# Substitutions in a nanobody against a Chloroflexota protein

Our target is a gamma-butyrobetaine hydroxylase-like N-terminal domain-containing protein from Chloroflexota.

Target sequence: MMNMDRRSTQPPKPANITVDRNSGYLRITWLDGHVSDYSLQWVRSHCPCATCREERRVAALDTDPLRLHSGPPPSTQVAGAELVGNYALRLRWSDGHDSGIFSFEALRRSCPCAACNPDGPPPFLPDY

Starting nanobody, numbered sequentially: EVQLVESGGGLVQAGGSLRLSCVASGIIRIFIHMAWYRQPPGNERDWVATIEFGEINYADSVKGRFTVSRDNAKNTLYLQMNSLEPEDTATYYCWDKFLKIWGQGTLVTVSS

Folding the sequences together gives this model.
């Protein structure tokens, strides 16, 4: 049974995208006027690229509390942002990570506001 | 809050080229719905080109001579102007359709 979703069947389209490196937020204003504010920390920790998804999958299976991950934590500073066609946003992080492509459909579905996701936003893509 | 700043205007001989730039304030801004306009001396602003997502459209008078592009690393919108003619003399403005704001303008003068 299909849920009645007022966001329609058309892909969501942004009207405005800004990244505020100082406050640590990505803000998207959608064409319907809705505003989504994503913390850059959350965005980085949920990067949908294959490598990051696999790393999260492996980490979720590790029950050893003494196991340590090597290397520095991923950067949450954005060095650049660009459109990918008309369907996605690519972020380049200051540590050189740039393989994450964030579709507007996934971004809209994962809006962190209480009206959209009262129990917290789902990840952009499920882990493997 | 957000200000648009054009640069790259100047005096150039007919047949020459210039590249105009438009930058936003110090935050990263994705230029989704932007346009270039120009205002010839003593005239109203005329549409030059529009970029809407990945679709770029040009006024007939500049098609084939002017190119809009975006530099992702610098968050800069460009207008490359080639084969300039004296009728291209104008103050050039970038315009943000979402914020409904104009830049300050940059003067281009094409001498014969």
């Amino acid at each position: 049974m299909m849920n009645m979703d007022r966001r329609s069947t058309q892909p969501p389209k942004p009207a405005n995208i800004t990244v505020d490196r100082n406050s640590g937020y990505l803000r998207i204003t959608w064409l319907d006027g809705h505003v989504s504010d994503y913390s850059l920390q959350w965005v980085r920790s949920h990067c949908p690229c294959a490598t990051c998804r696999e790393e999260r999958r492996v980490a979720a299976l590790d029950t050893d509390p003494l196991r340590l991950h090597s290397g520095p934590p991923p950067s949450t500073q954005v060095a650049g942002a660009e459109l990918v066609g008309n369907y996605a946003l690519r972020l380049r992080w200051s540590d050189g990570h740039d393989s994450g492509i964030f579709s507007f459909e996934a971004l809209r579905r994962s809006c962190p506001c209480a009206a959209c996701n009262p129990d917290g936003p789902p990840p952009f893509l499920p882990d493997y | 809050e957000v200000q648009l700043v054009e640069s790259g205007g100047g005096l150039v001989q007919a047949g020459g080229s210039l590249r105009l730039s438009c930058v936003a304030s110090g935050i990263i801004r994705i230029f989704i719905h932007m346009a270039w306009y120009r205002q010839p001396p003593g005239n109203e602003r005329d549409w030059v080109a529009t970029i809407e997502f990945g679709e770029i459209n040009y006024a007939d008078s500049v098609k084939g001579r002017f190119t809009v592009s975006r530099d992702n690393a610098k968050n800069t919108l460009y207008l490359q102007m080639n084969s300039l003619e004296p009728e291209d003399t104008a103050t050039y403005y970038c315009w943000d359709k979402f914020l409904k704001i104009w830049g300050q303008g940059t003067l281009v003068t094409v001498s014969s």

Every structure here is a prediction, and every verdict on binding comes from computation rather than measurement.

## I30W + H33M

We begin in the nanobody's CDR1. Ile30 makes a backbone hydrogen bond to target Ile17 and nestles among Ile17, Ala81, Leu83 and Leu89, while our His33 touches target Ala15. The pair ranks far worse, and no reliable pose emerges. Tryptophan may overfill that hydrophobic patch, though methionine could share the blame.

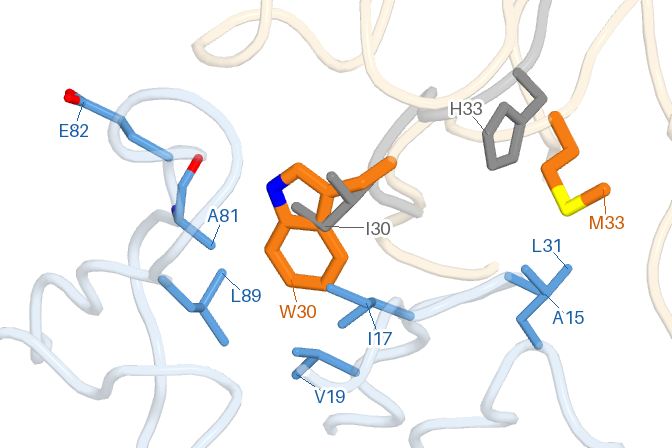
I30W + H33M near target Ala15, Ile17 and Leu89, with old side chains gray, new ones orange and target residues blue. Each close-up shows one of several predicted models, with close polar atoms joined by dashes; the description keeps to bonds found in a majority of the models.

## F98M

Back on the starting design, CDR3's Phe98 lies against target Ala15, Asn16 and Thr29. With methionine, the design ranks far worse. It has no dependable pose, so contacts cannot tell us why.

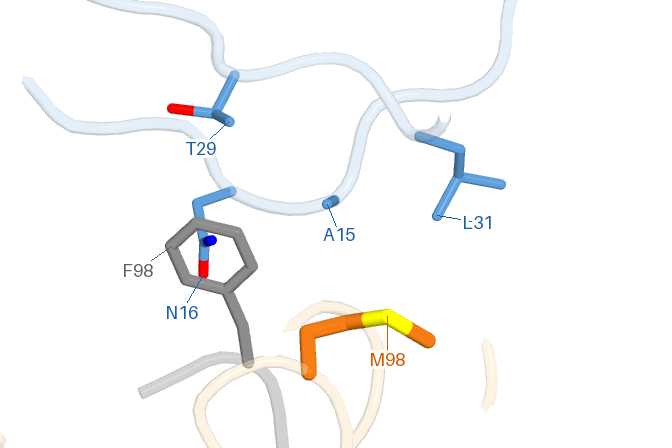
F98M beside target Ala15, Asn16 and Thr29.

## I28L + F98M

Now we combine that methionine with a substitution at CDR1's Ile28, which bonds backbone to backbone with target Val19 and contacts Val19, Arg21 and Val78. This ranks worse than the start. Leu28 keeps the bond but trades Arg21 and Val78 for Gly80, and Met98 retains only Ala15. Thinner packing may be the cost.

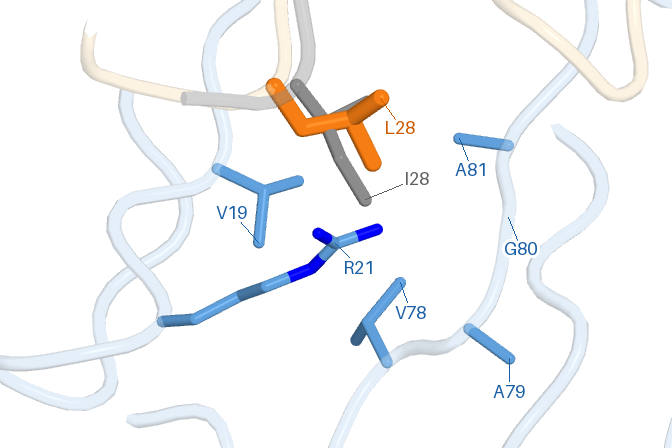
I28L among target Val19, Arg21, Val78 and Gly80.

## R29K + F98E

Our Arg29 hydrogen-bonds to target Asn16 and leans on Thr18, and Phe98 covers target Ala15, Asn16 and Thr29. The result ranks better and becomes our working design. Lys29 preserves arginine's contacts, while Glu98 touches just Ala15. So an aromatic ring at 98 is dispensable here, but the contacts don't reveal which substitution helps.

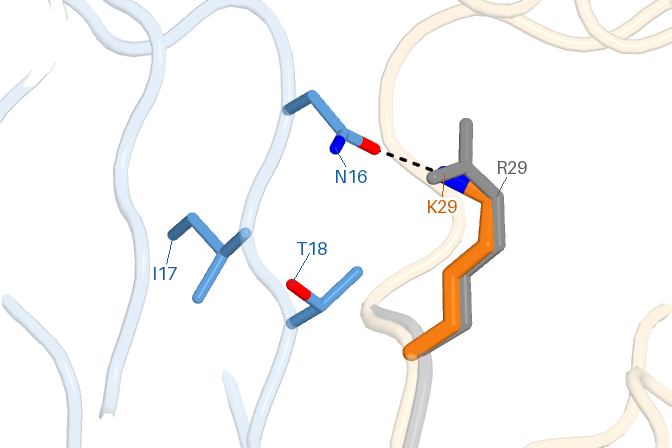
R29K beside target Asn16 and Thr18.

## I27L + I30L

In CDR1, Ile27 rests on target Thr18, Val19 and Asp20. Ile30 fills its hydrophobic patch and now also touches target Glu82. The ranking holds about level, so we keep the isoleucines. Leu27 lets go of Val19 and Leu30 retains every contact, suggesting that similarly sized aliphatic groups fit.

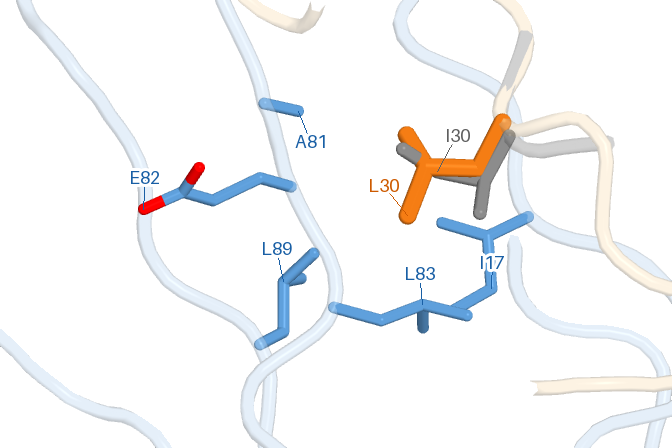
I30L against target Ile17, Ala81, Leu83 and Leu89.

## K29E + I30K

Next we alter both Lys29, the partner of target Asn16, and Ile30, which sits among the target's nonpolar side chains. The design ranks far worse and yields no trustworthy pose. Burying a lysine is probably costly, and reversing the charge at 29 may add to the damage.

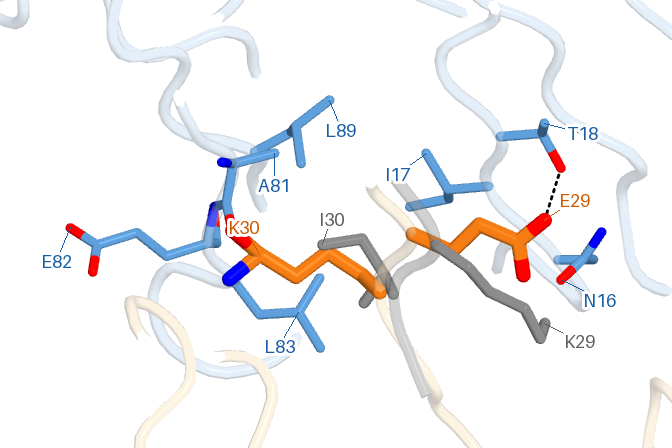
K29E + I30K near target Asn16, Ile17 and Leu83.

## I30L + L99H

Here Ile30, on the same patch, changes alongside CDR3's Leu99, which only grazes target Asn16. Together they rank worse. Leu30 again keeps its contacts, and His99 settles against Asn16. Since Leu30 was tolerated in another pairing, suspicion falls on histidine, without proof.

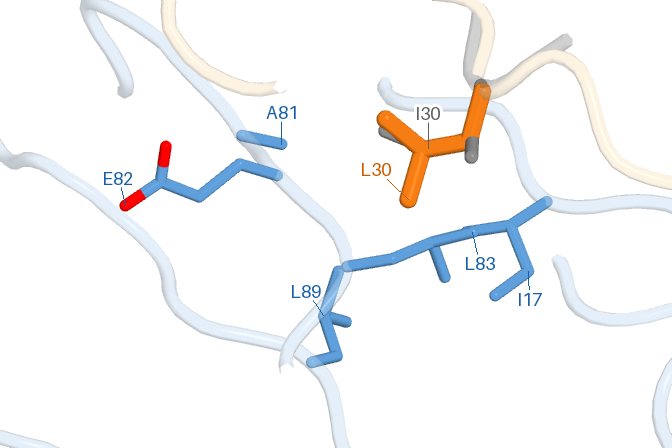
I30L beside target Ile17, Glu82 and Leu83.

## I30V

What about removing one carbon from Ile30, which reaches target Ile17, Ala81, Glu82, Leu83 and Leu89? Valine ranks better, and we carry it forward. It gives up Glu82 and Leu89 but keeps the backbone bond. Meanwhile, our framework Asn72 gains a hydrogen bond to target Glu82, and Leu99 meets target Asn16 more fully. The smaller residue may let the surfaces settle together.

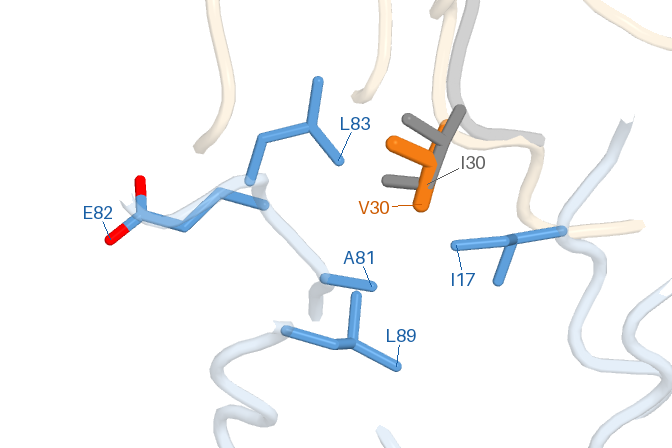
V30, from I30V, against target Ile17, Ala81 and Leu83.

## F53Y

Over in CDR2, Phe53 contacts target Pro14, Leu83 and Asn86. Tyrosine leaves the ranking essentially unchanged, so phenylalanine stays. Tyr53 hydrogen-bonds to the backbone of target Pro14, and our Ala73 backbone bonds to target Arg92. However, our Ile28 and Ile32 lose some packing, which may cancel those gains.

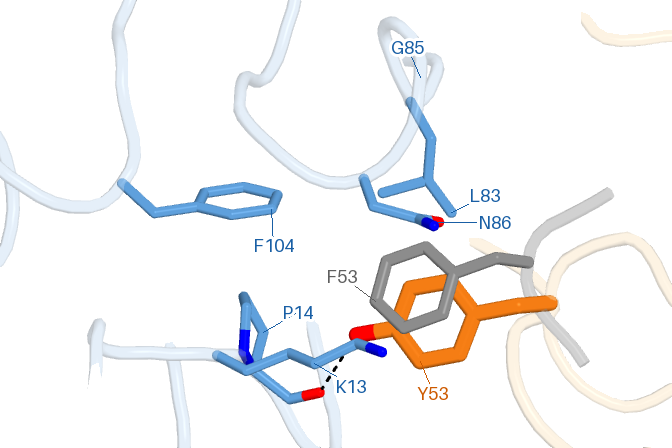
F53Y near target Lys13, Pro14 and Leu83.

## I28L

This trial isolates a substitution at our Ile28, currently touching target Val19, Val78 and Ala79. It ranks about the same and is not retained. Leucine contacts Val19, Arg21 and Gly80 with the backbone bond intact, so that bond may matter more than the exact branching.

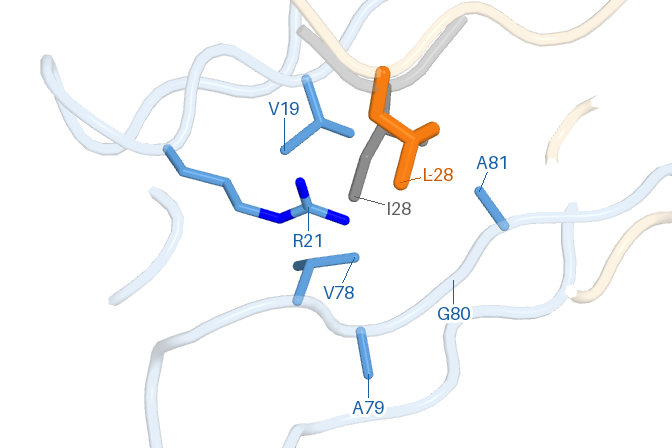
I28L among target Val19, Arg21, Val78 and Gly80.

## G54D

Gly54, in CDR2, has no stable contact with the target. With aspartate the design ranks better, giving us a new working design. Asp54 merely brushes target Gly85, but our framework Asn75 gains a hydrogen bond to the backbone of target Ala81. The benefit may be indirect, through loop shape or seating.

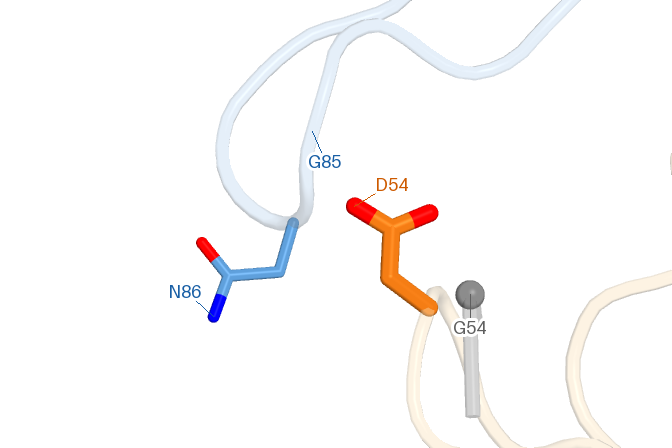
G54D near target Gly85 and Asn86.

## K29T

We return to Lys29 and its hold on target Asn16 and Thr18. Threonine ranks far worse. It bonds instead to the backbone of target Ile17, while our Val30 loses its own backbone bond there, and our Asn72 loses its bond to target Glu82. A short polar side chain may be disrupting the backbone pairing.

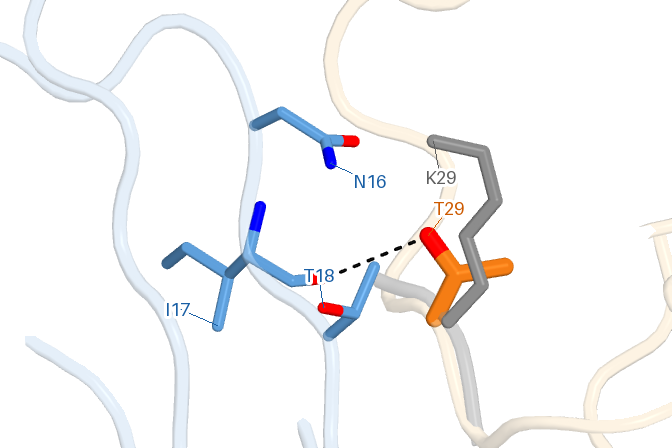
K29T beside target Asn16, Ile17 and Thr18.

## I27V + E52L

Our Ile27 lies on target Thr18 and Asp20, whereas CDR2's Glu52 makes no lasting contact. This combination ranks better, and both substitutions join the working design. Val27 keeps the same partners, Leu52 still has none, and our Ile28 loses its packing against target Val19. These contacts don't explain the improvement.

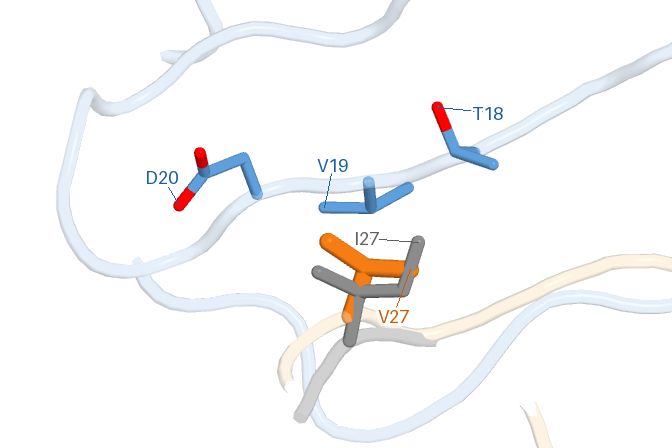
I27V against target Thr18 and Asp20.

## I28F + E98V

By now our Ile28 contacts target Arg21 and Val78, and Glu98 touches target Ala15 and Leu31. The double substitution ranks far worse. Phe28 spreads onto target Ala79 and Gly80, and Val98 exchanges Leu31 for Asn16 and Thr29, but our Asn72 loses its bond to target Glu82. Broader packing may come at the expense of overall fit.

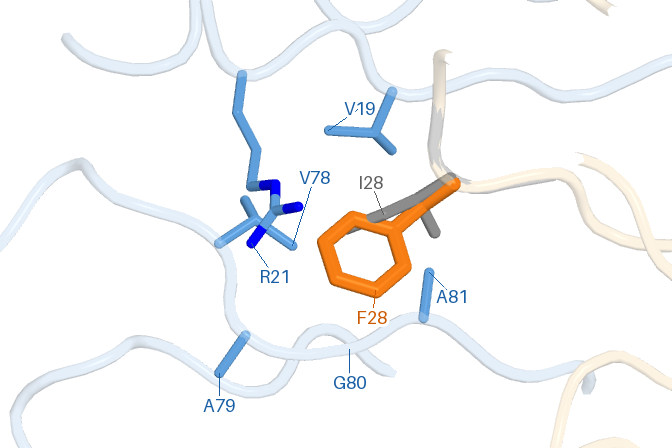
I28F among target Arg21, Val78, Ala79 and Gly80.

## I28L + I32N

Ile28, beside target Arg21 and Val78, now changes together with CDR1's Ile32, which covers target Pro14, Asn16, Ile17 and Leu83. Here the design ranks far worse. Leu28 keeps its backbone bond, while Asn32 swaps that packing for hydrogen bonds to the backbone of Pro14 and Ala15. I28L alone was neutral earlier, so losing the hydrophobic residue at 32 is the likelier cause.

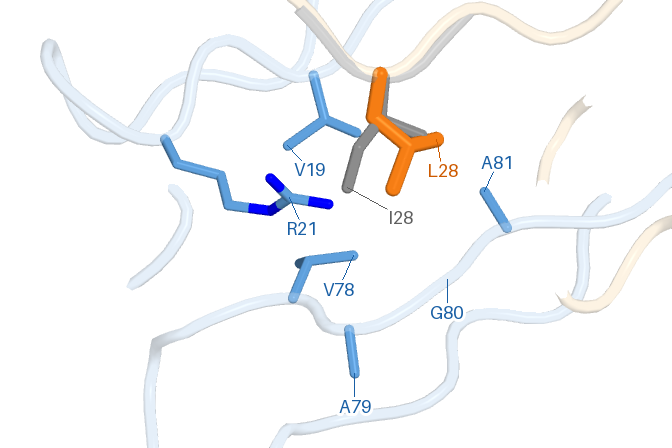
I28L near target Val19, Arg21, Gly80 and Ala81.

## E98I + L99H

In CDR3, Glu98 touches target Ala15 and Leu31, and Leu99 touches target Asn16. Replacing both ranks worse. Ile98 moves from Leu31 to target Thr29, and His99 hydrogen-bonds to Thr29, but our Asn72 again loses its bond to target Glu82. Gains at this edge may unsettle the framework contact.

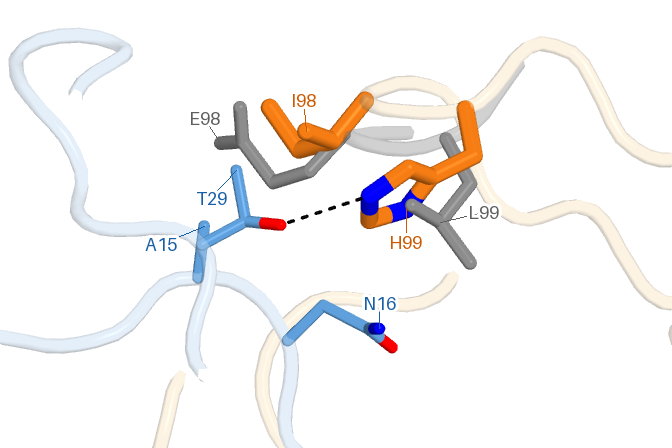
E98I + L99H near target Ala15, Asn16 and Thr29, with the old binder laid onto the new pose.

## L99F

Consider Leu99 alone, resting on target Asn16. Phenylalanine ranks worse. The ring adds contact with target Thr29, but our Glu98 loses touch with target Leu31, perhaps because its bulkier neighbor displaces it.

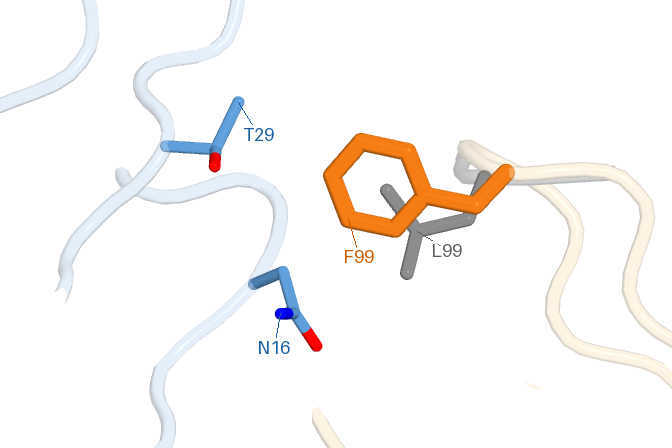
L99F beside target Asn16 and Thr29.

## What this target wants

The best design carries I27V + R29K + I30V + E52L + G54D + F98E. It ranks far better than the start, with a confidently predicted interface.

Final nanobody: EVQLVESGGGLVQAGGSLRLSCVASGVIKVFIHMAWYRQPPGNERDWVATILFDEINYADSVKGRFTVSRDNAKNTLYLQMNSLEPEDTATYYCWDKELKIWGQGTLVTVSS

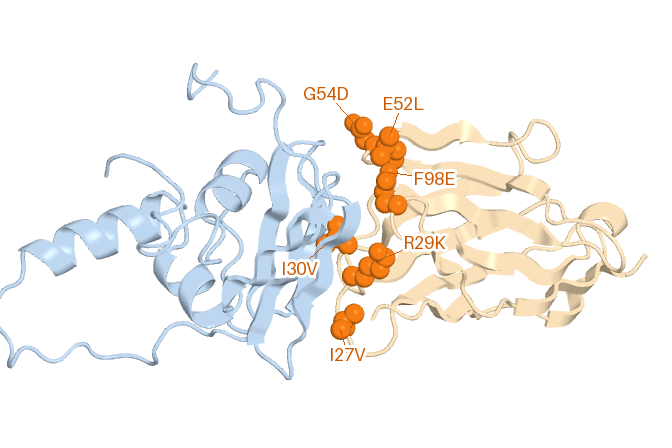
The final complex, target pale blue and binder pale orange, with side chains that differ from the start as orange spheres.

The predictions favor a CDR1 that pairs with the target's strand, through backbone bonds from binder positions 28 and 30 to target Val19 and Ile17. They favor modest aliphatic side chains at 27, 28 and 30, especially valine at 30. Position 29 suits a long, basic residue reaching target Asn16. Around target Pro14 and Leu83, the models support hydrophobic Ile32 and an aromatic residue at 53.

The framework also contributes: Asn72, Ala73 and Asn75 hydrogen-bond to target Glu82, Arg92 and Ala81, respectively. In CDR3 the preferred design has Glu98 and Leu99. In CDR2, Asp54 helps despite little contact, while Leu52's contribution remains untested alone.

The predictions argue against threonine at 29, methionine at 98 and phenylalanine at 99. From paired substitutions, they also caution against bulk at 28 or 30, charge at 30, a polar residue at 32 and histidine at 99. Extra contacts alone do not promise stronger predicted binding.